How does a binder grip a helical surface where small side chains offer little to hold, and where charged ones must give up water to be buried? That is the problem posed by this site on malonate decarboxylase holo-[acyl-carrier-protein] synthase from Burkholderia. Our binder is a nanobody, numbered sequentially along its chain. All structures and outcomes here come from computation, not experiment.

Target sequence: LPALADVLAVAPDAWRATLRELDALGVRCGVRGRVFGSLAWQALTGERYLSASSDLDIVFPLPAAASLAALLDGLATLDARAPMRIDGELLRDDGAGVNWRELHARLPEVAVKTAIAVELMSADAFTGGAR

Starting nanobody: QVQLVETGGGLVQAGGSLRLSCAASGRTISTYTMAWFRQAPGTEREFVALIGSSGSTEYADSVKGRFVISRDNDKNMAYLQMNSLKSEDTAIYYCGASLDVLRALDQTPEGYDYWGQGTQVTVSS

Folding the sequences together gives this model.
Amino acid sequence: LPALADVLAVAPDAWRATLRELDALGVRCGVRGRVFGSLAWQALTGERYLSASSDLDIVFPLPAAASLAALLDGLATLDARAPMRIDGELLRDDGAGVNWRELHARLPEVAVKTAIAVELMSADAFTGGAR
Amino acid sequence: QVQLVETGGGLVQAGGSLRLSCAASGRTISTYTMAWFRQAPGTEREFVALIGSSGSTEYADSVKGRFVISRDNDKNMAYLQMNSLKSEDTAIYYCGASLDVLRALDQTPEGYDYWGQGTQVTVSS
Repeated sequence: LPALADVLAVAPDAWRATLRELDALGVRCGVRGRVFGSLAWQALTGERYLSASSDLDIVFPLPAAASLAALLDGLATLDARAPMRIDGELLRDDGAGVNWRELHARLPEVAVKTAIAVELMSADAFTGGAR
Repeated sequence: QVQLVETGGGLVQAGGSLRLSCAASGRTISTYTMAWFRQAPGTEREFVALIGSSGSTEYADSVKGRFVISRDNDKNMAYLQMNSLKSEDTAIYYCGASLDVLRALDQTPEGYDYWGQGTQVTVSS
């Protein structure tokens, strides 16, 4: 998956500030975001895949426990002012992922996506391996 | 634009408690980082506490264990519960709001976009 910094040249001009801020946020939190979906295809092929309604599809490695709140808070702030919806997941080392909005909202249970299933568990159970 | 108004300051004896309130208007503060800073005469404005939109908190070392920051997004409010007050806590307390989490986490006044007028807290011995 392309890094956020590597897709700047092919992203819409209006998206570039948000992409830079997302990369800076990740770096401050000790992780590097990666892009998937239409923007990733556009970066890899040079062909146009983004439409007017496209989301920004990103994934961040689950950061250390001390940095998680900063990452989530930063995502919320950027999403509120971004020119697109930020559709982001936090990914554990075992490949399990949760949408950032569920963790930010402090829902009692979050939908954990694995290679084979979607499971409900507490946010604490999901993040218990974050270091 | 966001307007911030602090209330709850006053005179209190050492060892006592006060609760400060910060009322926001103009916009919801639900995605803002909220903070309290304080300033004694002849000093620069110093960081006291912050609370992120997810509810996470950070405190200056000098107030850890004594002060508790909180927020109520439905009421568009932030609060600072100050316990075990000491004479060195005497200052004007300012509420700040930030749209930039990275700068807010530096815990300096430059990271905050909106400020209230301040409320005086005086701790007598």

At the start, the binder's CDR2 serines, Ser53, Ser54 and Ser56, hydrogen-bond to target Asp73, with further contacts to target His104 and Arg106. In CDR1, Thr31 makes a backbone hydrogen bond to target Thr77. CDR3 lays Val101, Leu102 and Leu105 against the target's helices, and its Asp106 forms a salt bridge with target Arg28. Each trial edits the best design so far, the incumbent, and is compared with it.

## Trial 1: L102S+L105F

L102S+L105F is predicted to enhance affinity. In CDR3, Leu102 packs against target Leu25 and Arg28, whereas serine only grazes Ala24 and Arg28. Phe105 extends the leucine's contact with target Ala70 to Ala69 and Asp73. Binder Val101 shifts toward target Glu21 and Leu25, and the salt bridge is lost. A flat ring plausibly suits a patch of alanines, but neither edit can take sole credit. Both are carried forward.

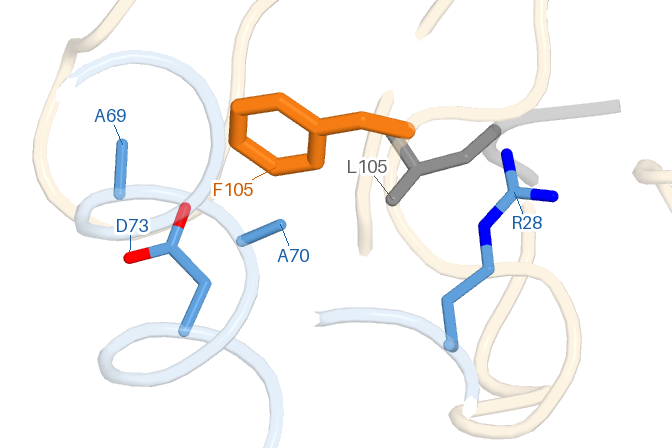
L105F near target Arg28, Ala69, Ala70 and Asp73, with the old side chain gray, the new one orange and target residues blue. Dashes in these pictures mark polar contacts in a single prediction; the text follows the consensus of the predictions, so the two can differ.

## Trial 2: F105Y

F105Y weakens predicted affinity for the target. The tyrosine still covers target Ala69 and Ala70, and trades packing on Asp73 for a hydrogen bond to it. However, binder Ser53 loses its backbone hydrogen bond to Asp73, and Ser56 its bond to target Arg106. These losses may outweigh the gain, and Phe105 stays.

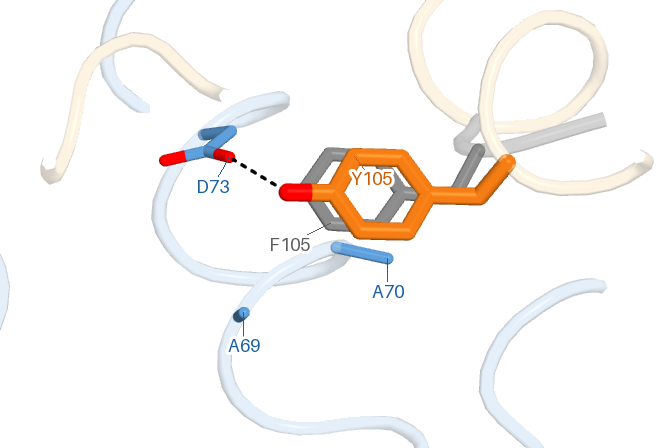
F105Y with target Ala69, Ala70 and Asp73.

## Trial 3: G52E+S53N

The computed affinity of G52E+S53N comes out far behind the incumbent's. In CDR2, Gly52 lies just within reach of target Asp73, and Ser53 bonds to it through the backbone. The variant has no reliable modelled pose. A carboxylate beside Asp73 could repel it, and both larger side chains could crowd the loop, but their effects cannot be separated.

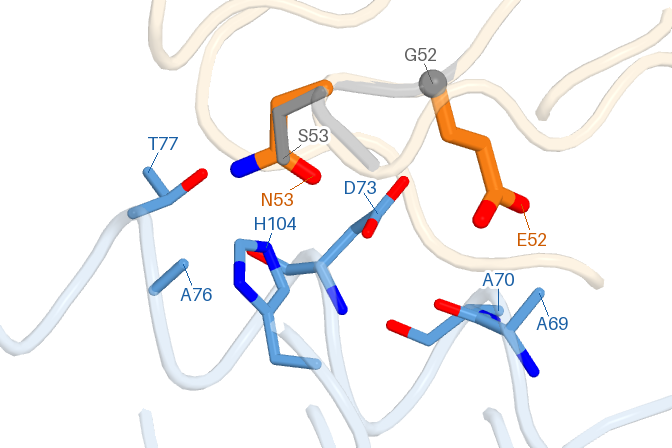
G52E+S53N laid onto the earlier pose, near target Ala69, Asp73 and His104.

## Trial 4: G55R+F105Y

With G55R+F105Y, the complex is predicted to form more readily. Tyr105 now both packs on and hydrogen-bonds to target Asp73, while still covering Ala69 and Ala70. In CDR2, Arg55 merely brushes target Arg106, as the glycine does. Since tyrosine alone loses in trial 2, Arg55 appears to make the difference in this pairing, though its own contacts do not show how. Both edits enter the incumbent.

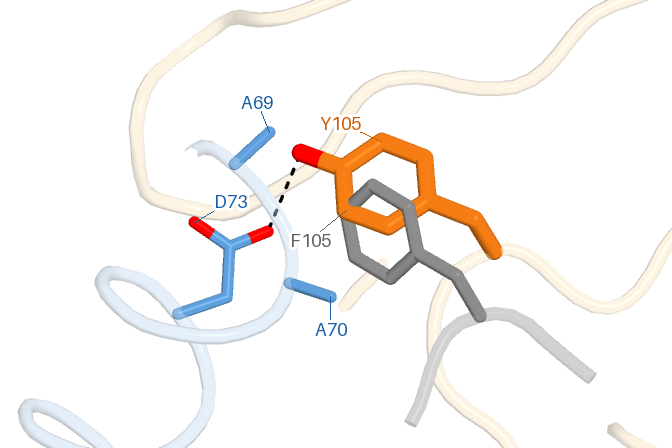
F105Y with target Ala69, Ala70 and Asp73.

## Trial 5: T31D

Relative to the incumbent, T31D is expected to bind far worse. Thr31 in CDR1 rests on target Ala76 and makes a backbone hydrogen bond to Thr77; with aspartate, no dependable pose emerges. A likely reason is that a methyl group cannot compensate a carboxylate for lost water.

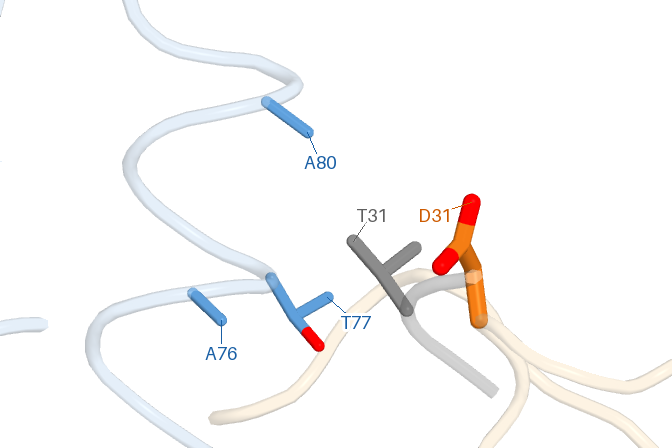
T31D beside target Ala76, Thr77 and Ala80.

## Trial 6: S53N+S54L

S53N+S54L is predicted to reduce affinity sharply. Both serines hold target Asp73 through backbone and side chain, while Ser53 hydrogen-bonds to target His104 and Ser54 packs against it. The variant cannot be placed with confidence. Removing both hydroxyls and adding bulk probably dismantles this polar network, although we cannot apportion the damage.

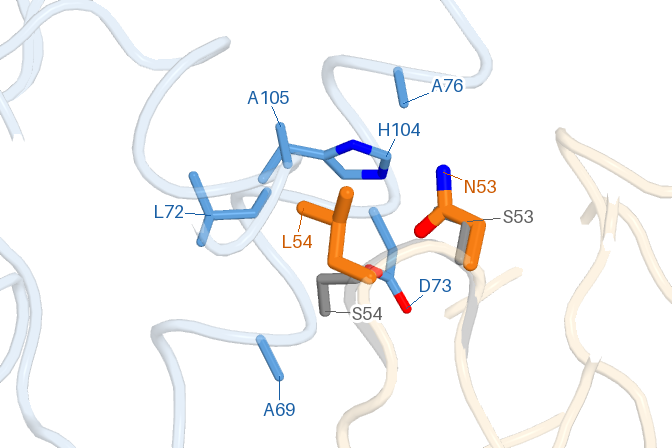
S53N+S54L laid onto the earlier pose, near target Asp73, Ala76 and His104.

## Trial 7: S53L

S53L greatly weakens predicted affinity. Here position 53 changes alone, and that is enough to leave the pose uncertain. Leucine has no hydroxyl to offer target Asp73 or His104, and it presumably needs more room than the serine occupies.

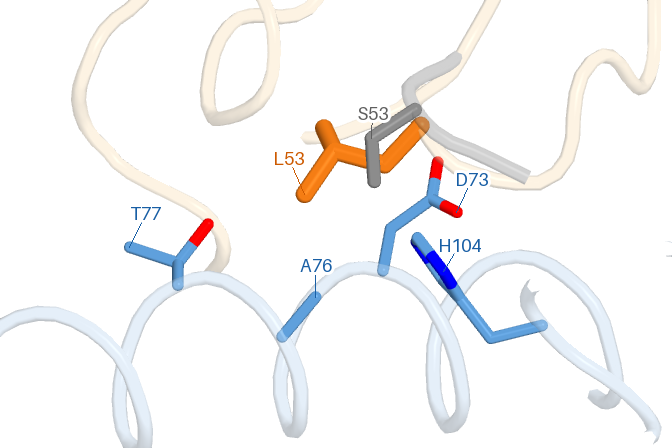
S53L laid onto the earlier pose, among target Asp73, Ala76, Thr77 and His104.

## Trial 8: T31K

The modelled affinity of T31K falls far behind the incumbent's. No trustworthy pose replaces the threonine's contacts with target Ala76 and Thr77. Both signs of charge have now fared badly here, which suggests that the patch disfavors charge itself.

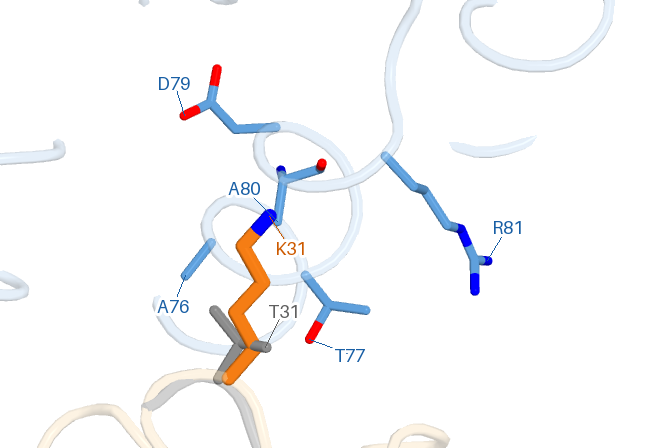
T31K laid onto the earlier pose, near target Ala76, Thr77, Asp79, Ala80 and Arg81.

## Trial 9: R55V

After R55V, the complex is predicted to form much less readily. Arg55 has only marginal contact with target Arg106, yet the valine variant has no convincing pose, so contacts do not explain the result. Perhaps this CDR2 turn accepts glycine and arginine but is strained by a side chain that branches next to the backbone.

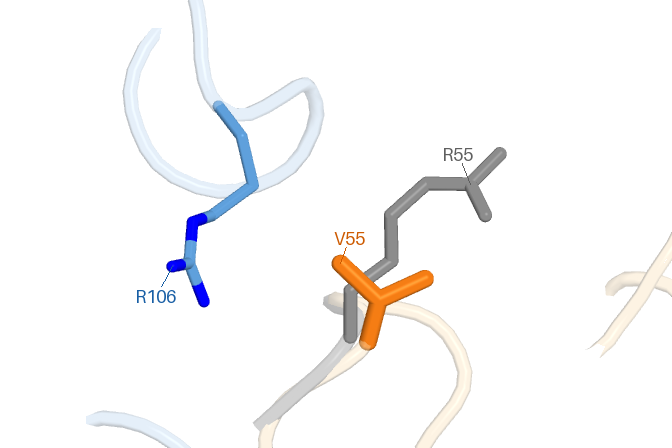
R55V with target Arg106.

## Trial 10: A104L

A104L is expected to bind better than the incumbent. Binder Ala104 in CDR3 packs only on target Ala70, while leucine also reaches Asp73. Binder Val101 gives up its contact with target Gly74. The larger nonpolar side chain seems to fill space along the helix without competing for the aspartate's hydrogen bonds. Leu104 is kept.

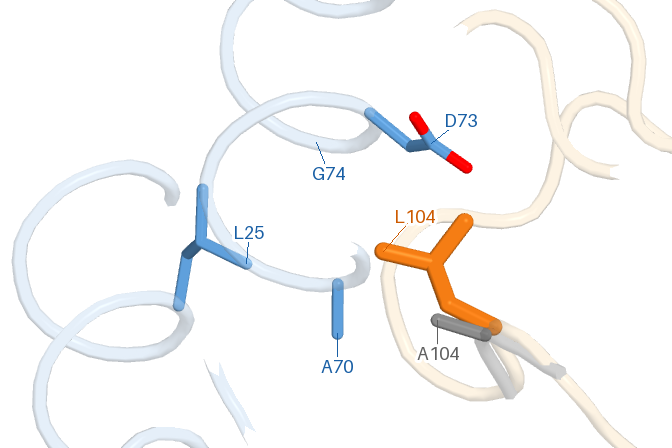
A104L among target Leu25, Ala70, Asp73 and Gly74.

## Trial 11: T31L

T31L is predicted to enhance affinity. Leucine keeps the packing on target Ala76, though the backbone hydrogen bond to Thr77 disappears. Taken with the aspartate and lysine results, this suggests that nonpolar coverage matters more here than that bond. Leu31 joins the incumbent.

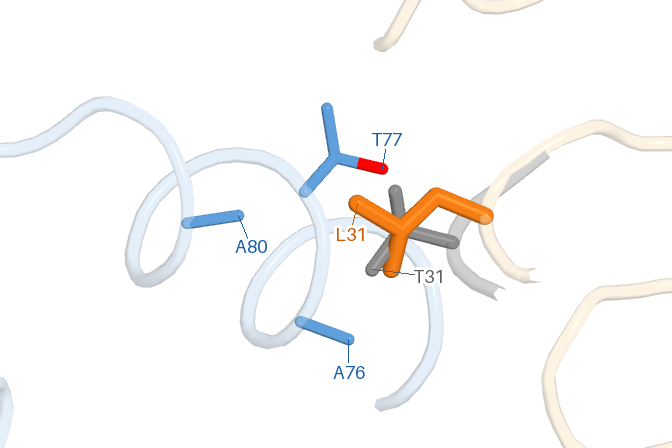
T31L beside target Ala76, Thr77 and Ala80.

## Trial 12: Y105L

Y105L weakens predicted affinity by a wide margin. Tyr105 spans target Ala69, Ala70 and Asp73 and hydrogen-bonds to the aspartate, whereas the leucine variant finds no secure pose. The starting design does dock with leucine here, so the dependence on a ring may reflect the other edits made since.

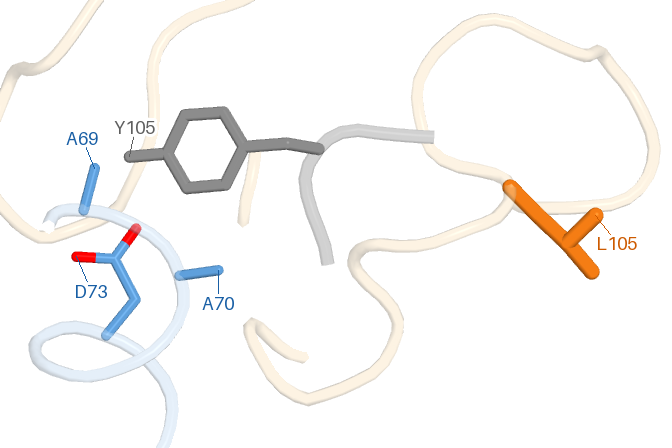
Y105L laid onto the earlier pose, with target Ala69, Ala70 and Asp73.

## Trial 13: Y105I

In computed affinity, Y105I trails the incumbent badly. Like leucine, isoleucine lacks both the flat face that covers the target's alanines and the hydroxyl that meets Asp73, and its pose is unresolved. Hydrophobicity alone appears insufficient in this background.

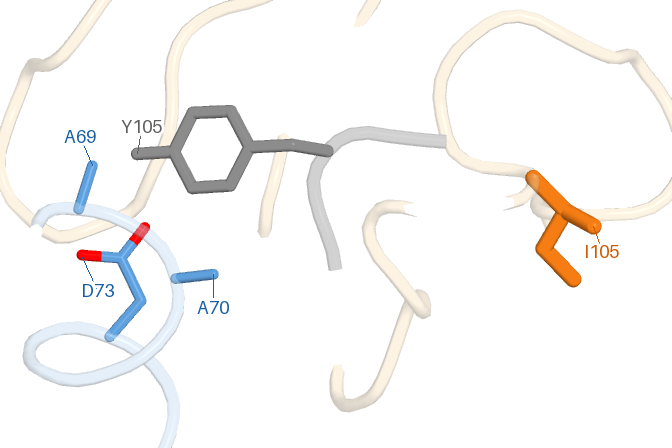
Y105I laid onto the earlier pose, with target Ala69, Ala70 and Asp73.

## Trial 14: G52F

With G52F, the complex is expected to form far less readily. Gly52 only skims target Asp73, but phenylalanine yields no credible pose. A light contact need not mean spare room: the absence of a side chain may be what lets the neighboring serines approach.

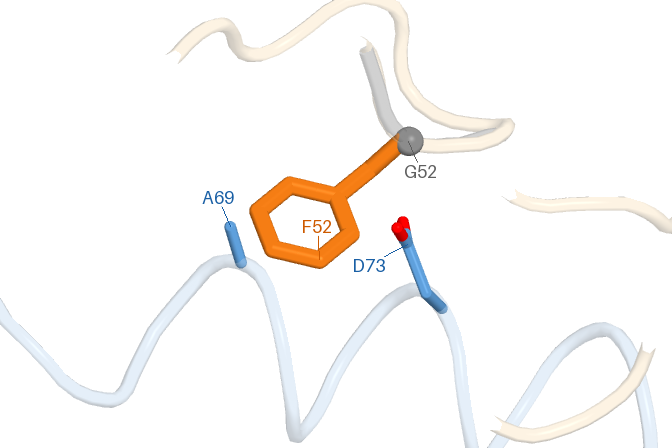
G52F laid onto the earlier pose, near target Ala69 and Asp73.

## Trial 15: G52K

G52K is predicted to bind much worse than the incumbent. Lysine could in principle pair with target Asp73, which the glycine hardly reaches, yet the pose is again uncertain. Acidic, aromatic and basic replacements have all lost here, the first alongside another edit, so size or backbone geometry is a likelier cause than charge.

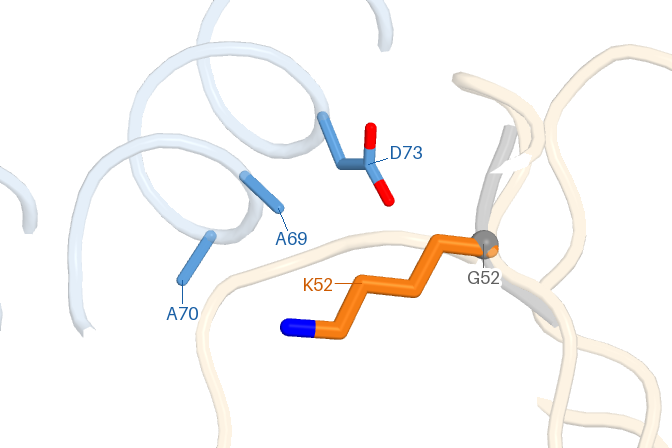
G52K laid onto the earlier pose, near target Ala69, Ala70 and Asp73.

## Trial 16: S53V+S102A

S53V+S102A is predicted to reduce affinity strongly. Val53 keeps the backbone hydrogen bond to target Asp73 and packs against it, but loses the serine's side-chain bonds to Asp73 and His104. Ala102, like the serine before it, is at the fringe near target Arg28. Binder Ser54 also leaves target His104, and Val101 loses its backbone bond to Arg28. The missing hydroxyl at 53 is the natural suspect, given trial 7, but S102A may contribute.

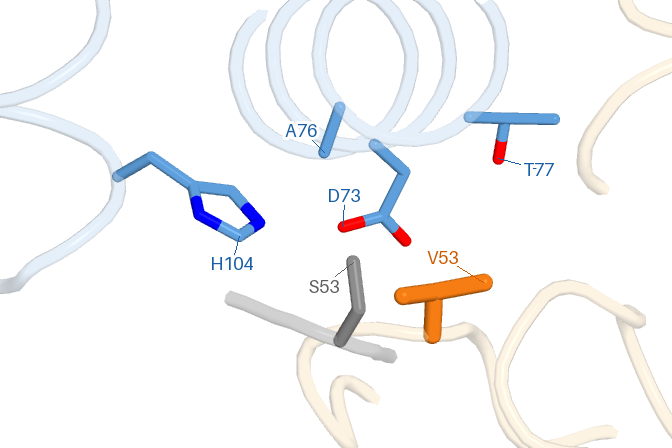
S53V with target Asp73, Ala76, Thr77 and His104.

## The best design and its lessons

The best design is the incumbent from trial 11, which differs from the start by T31L+G55R+L102S+A104L+L105Y. It is predicted to bind far better than the starting nanobody, with a confidently modelled interface.

Final nanobody: QVQLVETGGGLVQAGGSLRLSCAASGRTISLYTMAWFRQAPGTEREFVALIGSSRSTEYADSVKGRFVISRDNDKNMAYLQMNSLKSEDTAIYYCGASLDVSRLYDQTPEGYDYWGQGTQVTVSS

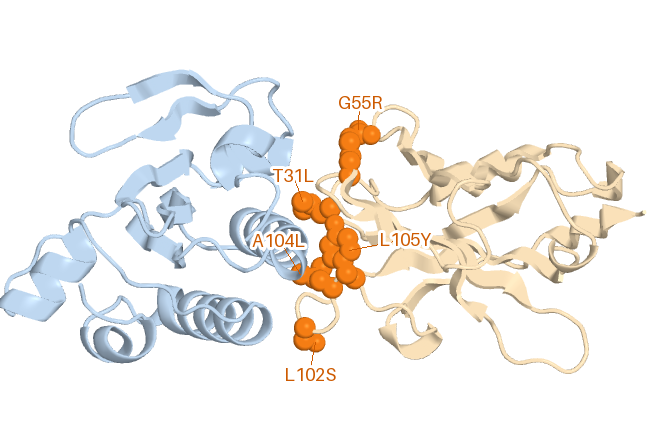
The whole final complex, with the target pale blue, the binder pale orange and side chains that differ from the start as orange spheres.

The predictions favor a polar center on target Asp73, surrounded by nonpolar packing. In the binder's CDR2, they favor glycine at 52 and small hydroxyl side chains at 53 and 54, which engage target Asp73 and His104. The evidence is firmer for Ser53, since Ser54 is never changed alone. Arg55 is favored alongside Tyr105, for reasons that remain unclear.

Around that center, the preferred binder side chains are leucine at 31 over target Ala76, leucine at 104 over Ala70 and Asp73, and an aromatic ring at 105 across Ala69 and Ala70, here a tyrosine that also bonds to Asp73. Binder Val101, never edited, packs on target Thr77 and Leu78 and makes a backbone hydrogen bond to Arg28. The predictions argue against charge at 31, bulk at 52, loss of the hydroxyl at 53, valine at 55 and a branched aliphatic side chain in place of the ring at 105.